# Reading a Carrier-Domain Interface: An Antibody on an Acidic, Greasy Helical Face

A protein surface that is both oily and negatively charged poses a mixed problem. Its hydrophobic side chains reward close, nonpolar packing, while the acids around them call for positive charge or hydrogen bonds. A binder has to satisfy both within a few ångströms.

The target here was a carrier domain-containing protein from Paenibacillaceae. Carrier domains shuttle reaction intermediates on a flexible arm attached to a conserved serine. The binder was an antibody Fv, a heavy-chain and a light-chain variable domain, numbered sequentially along each chain.

Target sequence: MEIKTDAKSAAVETFIRQVCKEKMNVEVPDRVDPSHPIEQAFELDSISMFELIVNLEEEYGIRIADAEVEQVGNMNLVELASYLERRQASG

Starting design: VH: QVHLEESGGGLVKPGGSLRLSCVASGFTLSDYDMSWIRQAPGKGLEWLSYITYRRGRTSNADSMKGRFTISRDNARSSLYLQVHSLRVEDTAVYYCARGFNDFWVSLFAGDHWGQGTLVTVSS VL: QSALTQPPSASGTPGQRVTISCSGSSSNVRGFYVHWYQQLPGTAPKLLIYSNDKRESGVPDRFSGSRSGTSASLAISGLRSEDEADYYCAAAVRYTPTGVFGTGTKVTVL

All structures and outcomes were computed, not measured: each effect came from comparing the interface scores that a structure prediction model gave to two designs. Whether any of these designs binds is unknown.

In the starting model, heavy-chain Arg54 and Arg57 formed salt bridges with target Glu39 and Glu51, and light-chain Arg30 and Arg94 with target Glu57 and Asp66. Heavy-chain Phe103 and Trp104 and light-chain Pro97 supplied packing. Each candidate below was compared with the working design of its moment.

## CDR-H2, CDR-L1 and CDR-H1 at the Rim

The first candidate carried heavy-chain Thr58→Trp (CDR-H2) / light-chain Phe32→Lys (CDR-L1). The predicted effect was strongly negative, and the starting design was kept. Thr58 had only grazed target Ile47, and Phe32 had only grazed target Asp66. With both swaps, the model found no dependable arrangement. A lysine near Asp66 might look attractive, but opposite charge alone was apparently not enough to rescue the pair.

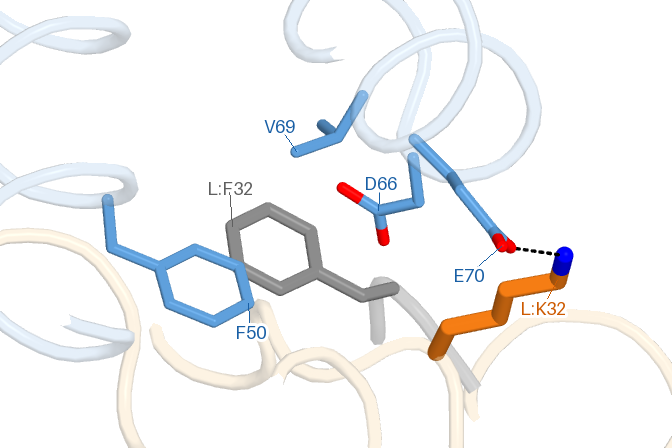
Light-chain Phe32→Lys, old side chain gray and new one orange, with target Phe50, Asp66, Val69 and Glu70 in blue. In every panel, a dashed line is a polar contact in that particular model; only those that persist from model to model count as bonds in the text.

The next candidate made one swap, heavy-chain Asp33→Arg in CDR-H1. It was expected to hurt badly and was not carried forward. Asp33 had hydrogen-bonded to target Ser46; the arginine variant gave no trustworthy pose. The likely problem was replacing a short acid with a long, positively charged side chain.

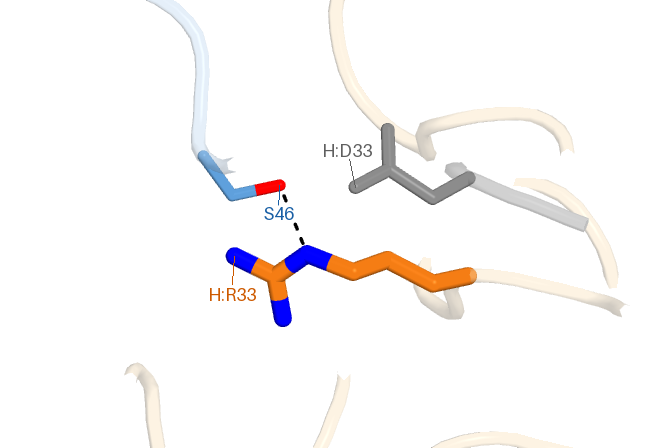
Heavy-chain Asp33→Arg, drawn with target Ser46.

## CDR-H3 and the Light-Chain Loops

Heavy-chain Leu107→Trp (CDR-H3) / light-chain Tyr95→Leu (CDR-L3) came next. Together they were predicted to be harmful, so the working design stood. Trp107 gained packing on target Ser46 and Ile47, and Leu95 packed on target Val54. Yet heavy-chain Arg55 and Arg57 lost packing on target Asp45, and Arg57 also lost Ile47. The added bulk may have cost more at neighboring contacts than it earned.

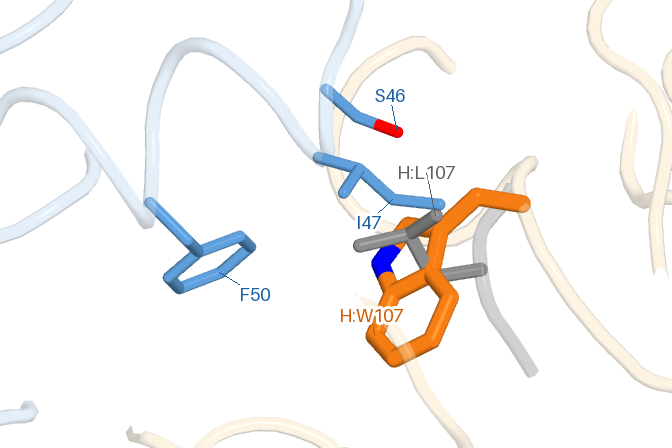
Heavy-chain Leu107→Trp, with the old binder laid onto the new pose and target Ser46, Ile47 and Phe50 shown.

Light-chain Phe32→Leu then tested CDR-L1 alone. This swap was expected to reduce affinity and was dropped. Leu32 packed on target Phe50, but the backbone hydrogen bond from light-chain Gly31 to target Asp66 disappeared, as did the packing of heavy-chain Arg55 and Arg57 on Asp45. Losing the aromatic ring probably mattered more than the new greasy contact.

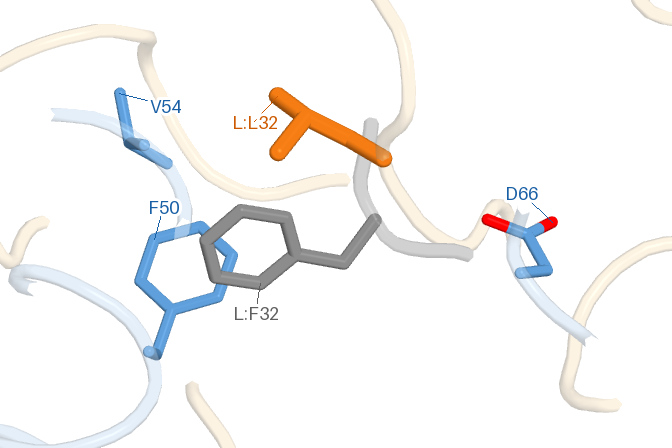
Light-chain Phe32→Leu, with the old binder laid onto the new pose and target Phe50, Val54 and Asp66 shown.

## The Polar Reach of CDR-H2

One candidate removed two positive charges at once: heavy-chain Arg55→Leu / Arg57→Ser. The pair was predicted to be harmless, with essentially no change, and was not adopted. Arg55 had hydrogen-bonded to the backbone of target Glu27, Phe42 and Glu43, while Arg57 had bridged to Glu51 and hydrogen-bonded to Ser48. Leu55 still packed on target Val26 and Asp45; Ser57 hydrogen-bonded to Asp45 and packed on Ile47. These remaining contacts may have been compensation enough.

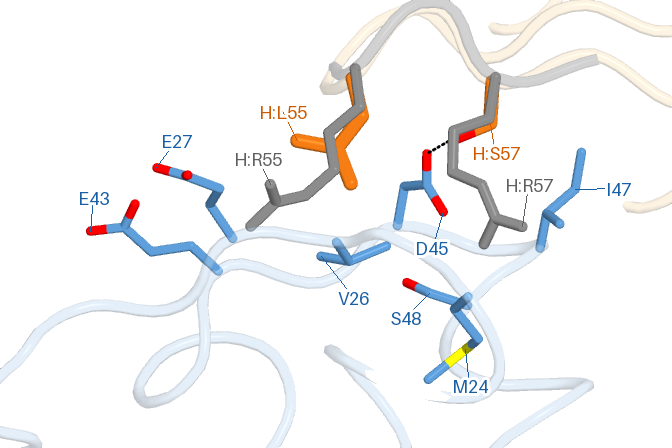
Heavy-chain Arg55→Leu and Arg57→Ser, near target Met24, Val26, Glu27, Glu43, Asp45, Ile47 and Ser48.

Heavy-chain Leu107→Ile (CDR-H3) / light-chain Thr96→Asn (CDR-L3) followed. The predicted effect was negative, and neither swap was kept. Residue 107 had no steady target contact before or after, and residue 96 merely brushed Phe50 in both forms. Heavy-chain Trp104 did lose its packing on target Glu39, but the contacts explain little here.

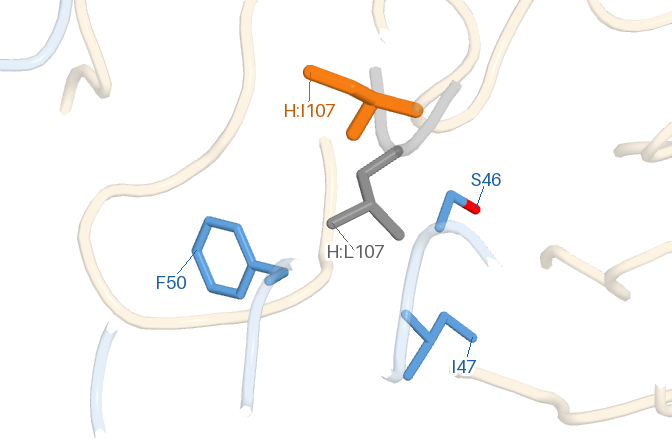
Heavy-chain Leu107→Ile, drawn with target Ser46, Ile47 and Phe50.

Heavy-chain Ser59→Arg (CDR-H2) / light-chain Phe32→Ser (CDR-L1) was also expected to hurt, leaving the working design in place. Arg59 packed on target Ile47 and hydrogen-bonded to Ser48, whereas Ser32 had no steady contact. Elsewhere, heavy-chain Asp33 lost its hydrogen bond to Ser46. A small polar serine was probably a poor substitute for the phenyl ring, though the two swaps cannot be separated.

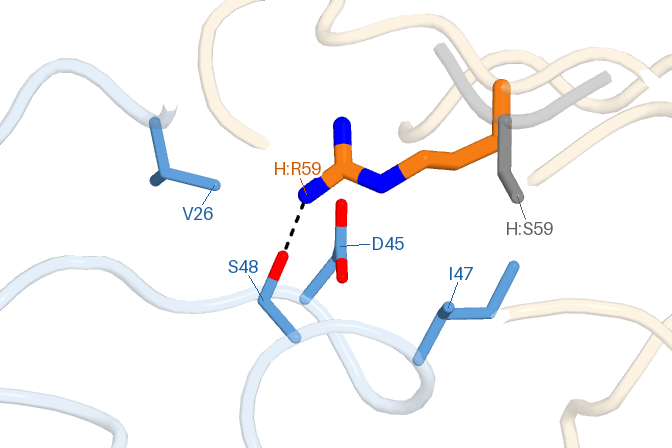
Heavy-chain Ser59→Arg, with the old binder laid onto the new pose and target Val26, Asp45, Ile47 and Ser48 shown.

In heavy-chain Thr52→Ala (CDR-H2) / light-chain Phe32→Ile (CDR-L1), the combination was predicted to be harmful and was rejected. Thr52 had hydrogen-bonded to target Asp45 and packed on Asp45 and Ile47; Ala52 kept only the packing on Asp45. Ile32 gained packing on target Phe50 and Val69, but the salt bridge between heavy-chain Arg54 and Glu39 was lost. Alanine's lack of a hydroxyl plausibly contributed.

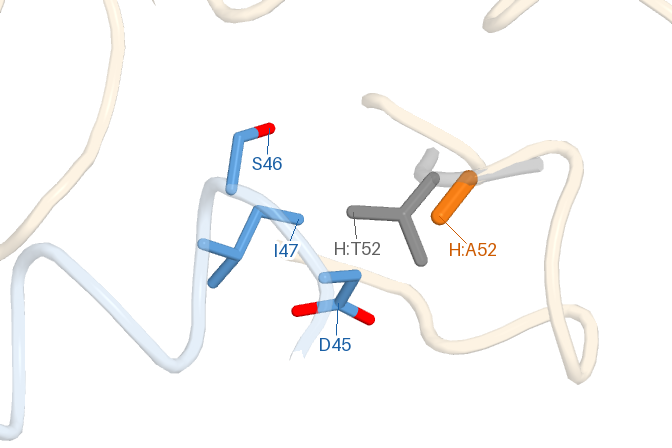
Heavy-chain Thr52→Ala, drawn with target Asp45, Ser46 and Ile47.

## The Aromatic Pair of CDR-L1

Heavy-chain Ser59→Met (CDR-H2) / light-chain Tyr33→Trp (CDR-L1) came next. It was expected to reduce affinity sharply, and the working design remained. Tyr33 had hydrogen-bonded to target Glu70, while Ser59 had made slight contact with Ile47. No reliable pose emerged afterward. Tryptophan kept an aromatic character but was larger and lacked tyrosine's hydroxyl, which may have been part of the trouble.

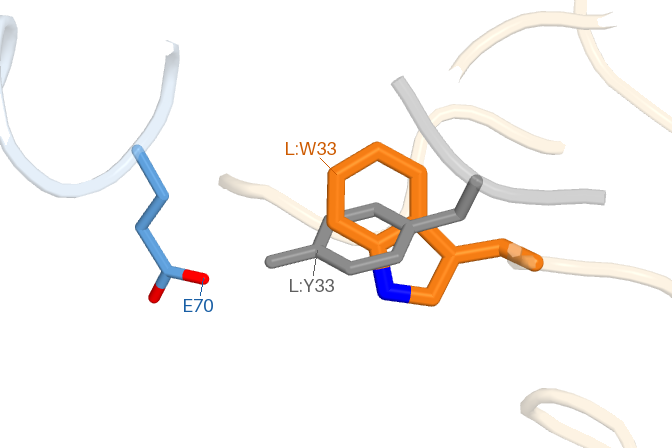
Light-chain Tyr33→Trp, drawn with target Glu70.

A triple candidate combined heavy-chain Thr58→Asn with light-chain Phe32→Trp / Tyr33→Ile. It was predicted to be severely harmful and went no further. Again the model could not place the complex with confidence, so no new contacts can be read. Isoleucine could not have replaced Tyr33's hydrogen bond to Glu70, but blame cannot be divided among the three swaps.

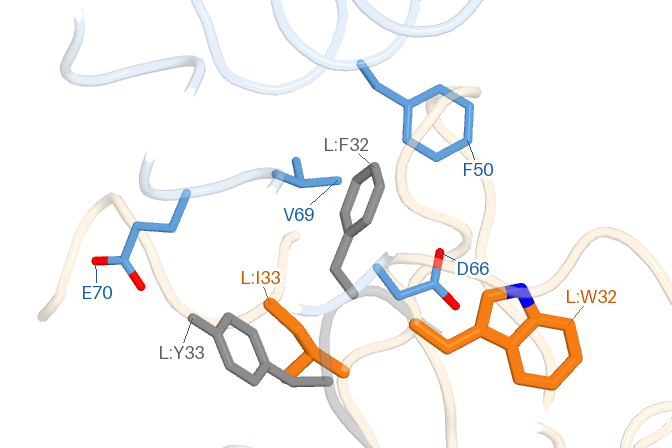
Light-chain Phe32→Trp and Tyr33→Ile, laid onto the earlier design's pose, with target Phe50, Asp66, Val69 and Glu70.

## CDR-L3 over Phe50

Light-chain Tyr95→Ser was a single swap in CDR-L3. It was expected to help, and it entered the working design. Tyr95 had lightly touched target Phe50, Val54 and Arg63; Ser95 touched only Val54. Meanwhile light-chain Arg94 gained a hydrogen bond to the backbone of target Ile64, and heavy-chain Trp104 packed on Val69, although Gly31's backbone bond to Asp66 was lost. A smaller residue may have let its neighbors settle better.

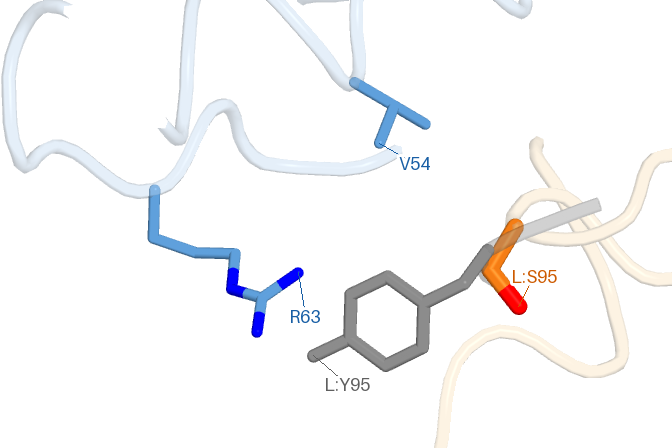
Light-chain Tyr95→Ser, drawn with target Val54 and Arg63.

On that background came light-chain Gly31→Ile (CDR-L1) / Ala92→Leu / Pro97→Ile (both CDR-L3). The predicted effect was positive, and all three were carried forward. Leu92 newly packed on target Phe50, and Ile97 added Ile47 to the Phe50 and Glu51 contacts that Pro97 had made. Ile31 still only skimmed Asp66. Light-chain Arg30 gained a salt bridge with Glu57, while heavy-chain Asp33 lost its bond to Ser46. More nonpolar surface near Phe50 probably helped, but the swaps were not tested apart.

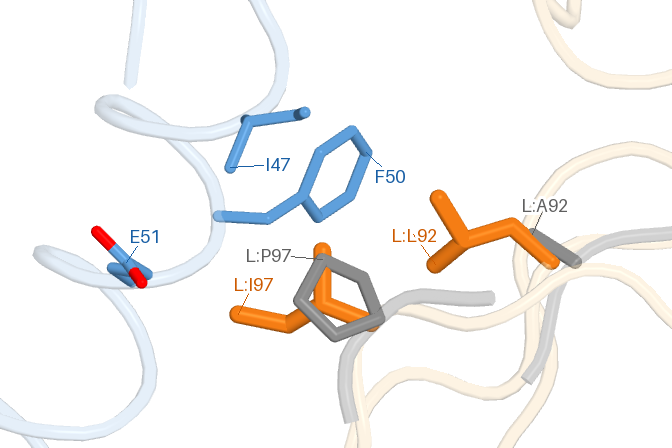
Light-chain Pro97→Ile and Ala92→Leu, drawn with target Ile47, Phe50 and Glu51.

Light-chain Leu92→Met revisited one of those positions. It was predicted to be neutral, and Leu92 stayed. Both side chains packed on target Phe50, consistent with their similar size and greasiness.

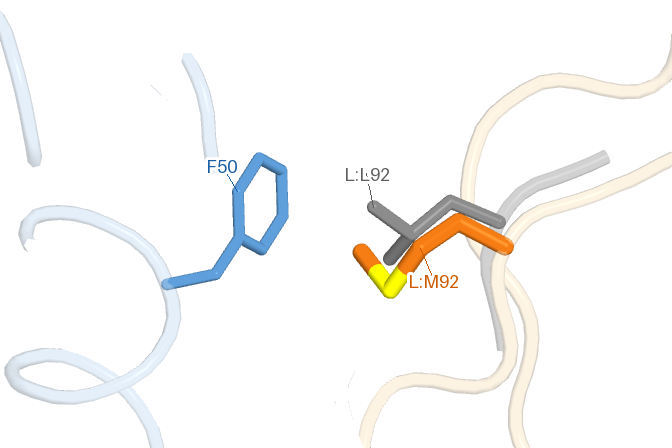
Light-chain Leu92→Met, drawn with target Phe50.

## CDR-H3 and CDR-L1 Together

Heavy-chain Asn101→Ser (CDR-H3) / light-chain Phe32→Tyr (CDR-L1) was the next candidate. The pair was expected to enhance affinity, and both swaps joined the working design. Residue 101 had no steady target contact in either form. Phe32 had packed on target Phe50 and Val69; Tyr32 kept those contacts and added Asp66. Heavy-chain Asp33 also regained its hydrogen bond to Ser46. An aromatic ring with a polar end plausibly suited this mixed spot.

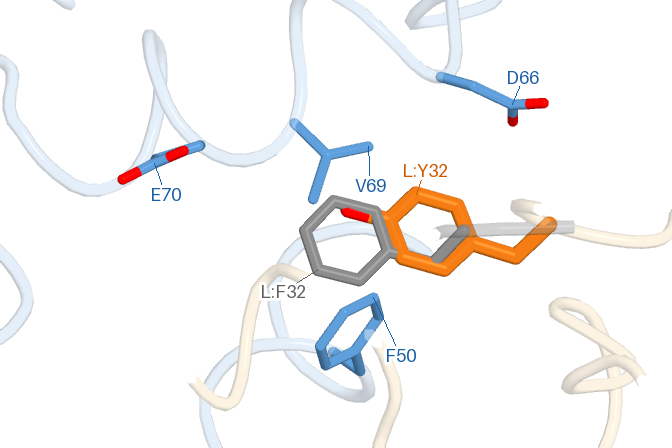
Light-chain Phe32→Tyr, drawn with target Phe50, Asp66, Val69 and Glu70.

Heavy-chain Leu107→Tyr changed CDR-H3 alone. It was predicted to be harmful, so Leu107 was retained. In the working design, Leu107 now packed on target Ser46, Ile47 and Phe50; Tyr107 had no steady contact. Heavy-chain Phe103 and Trp104 also lost their packing on Phe50. The bulkier, more polar side chain was probably a poorer fit.

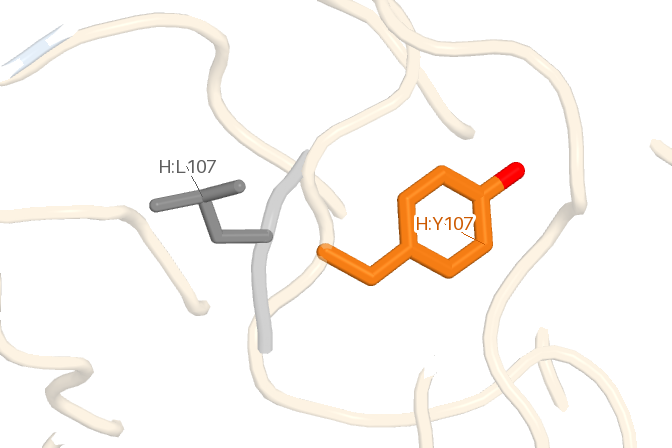
Heavy-chain Leu107→Tyr, with the old binder laid onto the new pose and no target residue close enough to be drawn.

Heavy-chain Asp33→Gly (CDR-H1) / light-chain Tyr33→Phe (CDR-L1) completed the series. Together they were expected to hurt severely, and neither was accepted. Gly33 lost the hydrogen bond to target Ser46. Phe33 packed on Phe50 and Asp66, but without a hydroxyl it could not keep Tyr33's side-chain bond to the Asp66 backbone. Both losses may have contributed.

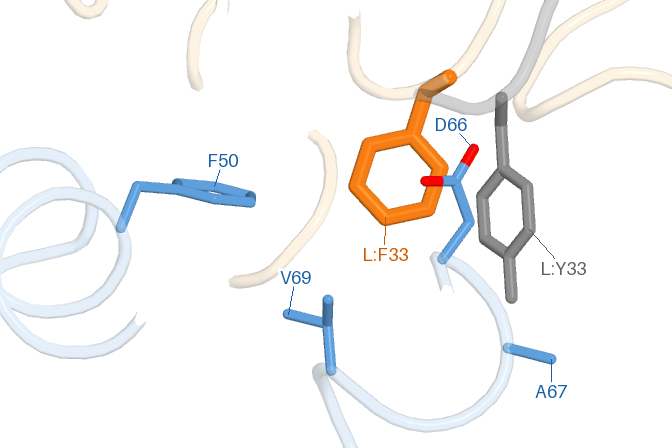
Light-chain Tyr33→Phe, drawn with target Phe50, Asp66, Ala67 and Val69.

## The Assembled Interface

The best design overall carried heavy-chain Asn101→Ser and light-chain Gly31→Ile, Phe32→Tyr, Ala92→Leu, Tyr95→Ser and Pro97→Ile. It was predicted to be far better than the start.

Final design: VH: QVHLEESGGGLVKPGGSLRLSCVASGFTLSDYDMSWIRQAPGKGLEWLSYITYRRGRTSNADSMKGRFTISRDNARSSLYLQVHSLRVEDTAVYYCARGFSDFWVSLFAGDHWGQGTLVTVSS VL: QSALTQPPSASGTPGQRVTISCSGSSSNVRIYYVHWYQQLPGTAPKLLIYSNDKRESGVPDRFSGSRSGTSASLAISGLRSEDEADYYCAALVRSTITGVFGTGTKVTVL

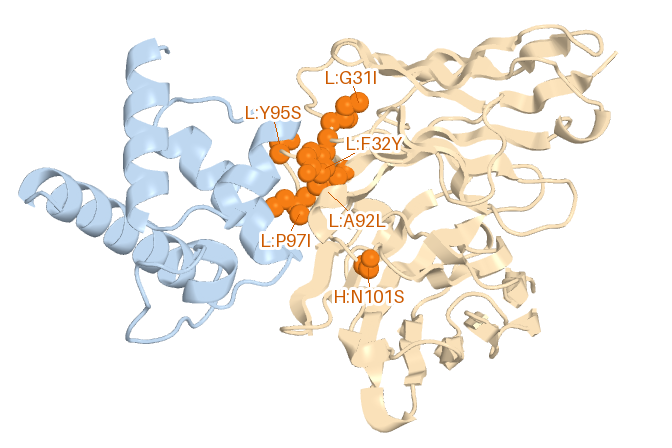
The whole final complex, target pale blue and binder pale orange, with side chains that differ from the start as orange spheres.

## What This Target Wants from a Binder

The predictions favored a greasy center around target Phe50. Light-chain 92 suited leucine or methionine, and isoleucine at 97 was favorable as part of a group. Heavy-chain 107 favored leucine: tyrosine alone was harmful, and tryptophan and isoleucine fared poorly in pairs.

Beside target Asp66, light-chain 32 favored an aromatic ring, with tyrosine best, though it arrived with another swap. Leucine alone was harmful there; lysine, serine, isoleucine and tryptophan appeared only in losing combinations. Tyrosine at light-chain 33 was also favored, since every combination replacing it was strongly harmful, but none isolated it. Light-chain 95 favored small serine over tyrosine.

For the acidic rim, the final model kept light-chain Arg30 and Arg94 near Glu57 and Asp66, and heavy-chain Arg54 on Glu39; none of these was itself varied. Positive charge was not uniformly needed, since replacing heavy-chain Arg55 and Arg57 together changed little. At heavy-chain 33, the predictions favored aspartate facing Ser46 and warned against arginine. They also advised caution with swaps at heavy-chain 52, 58 and 59, all of which fared poorly, though only in combinations.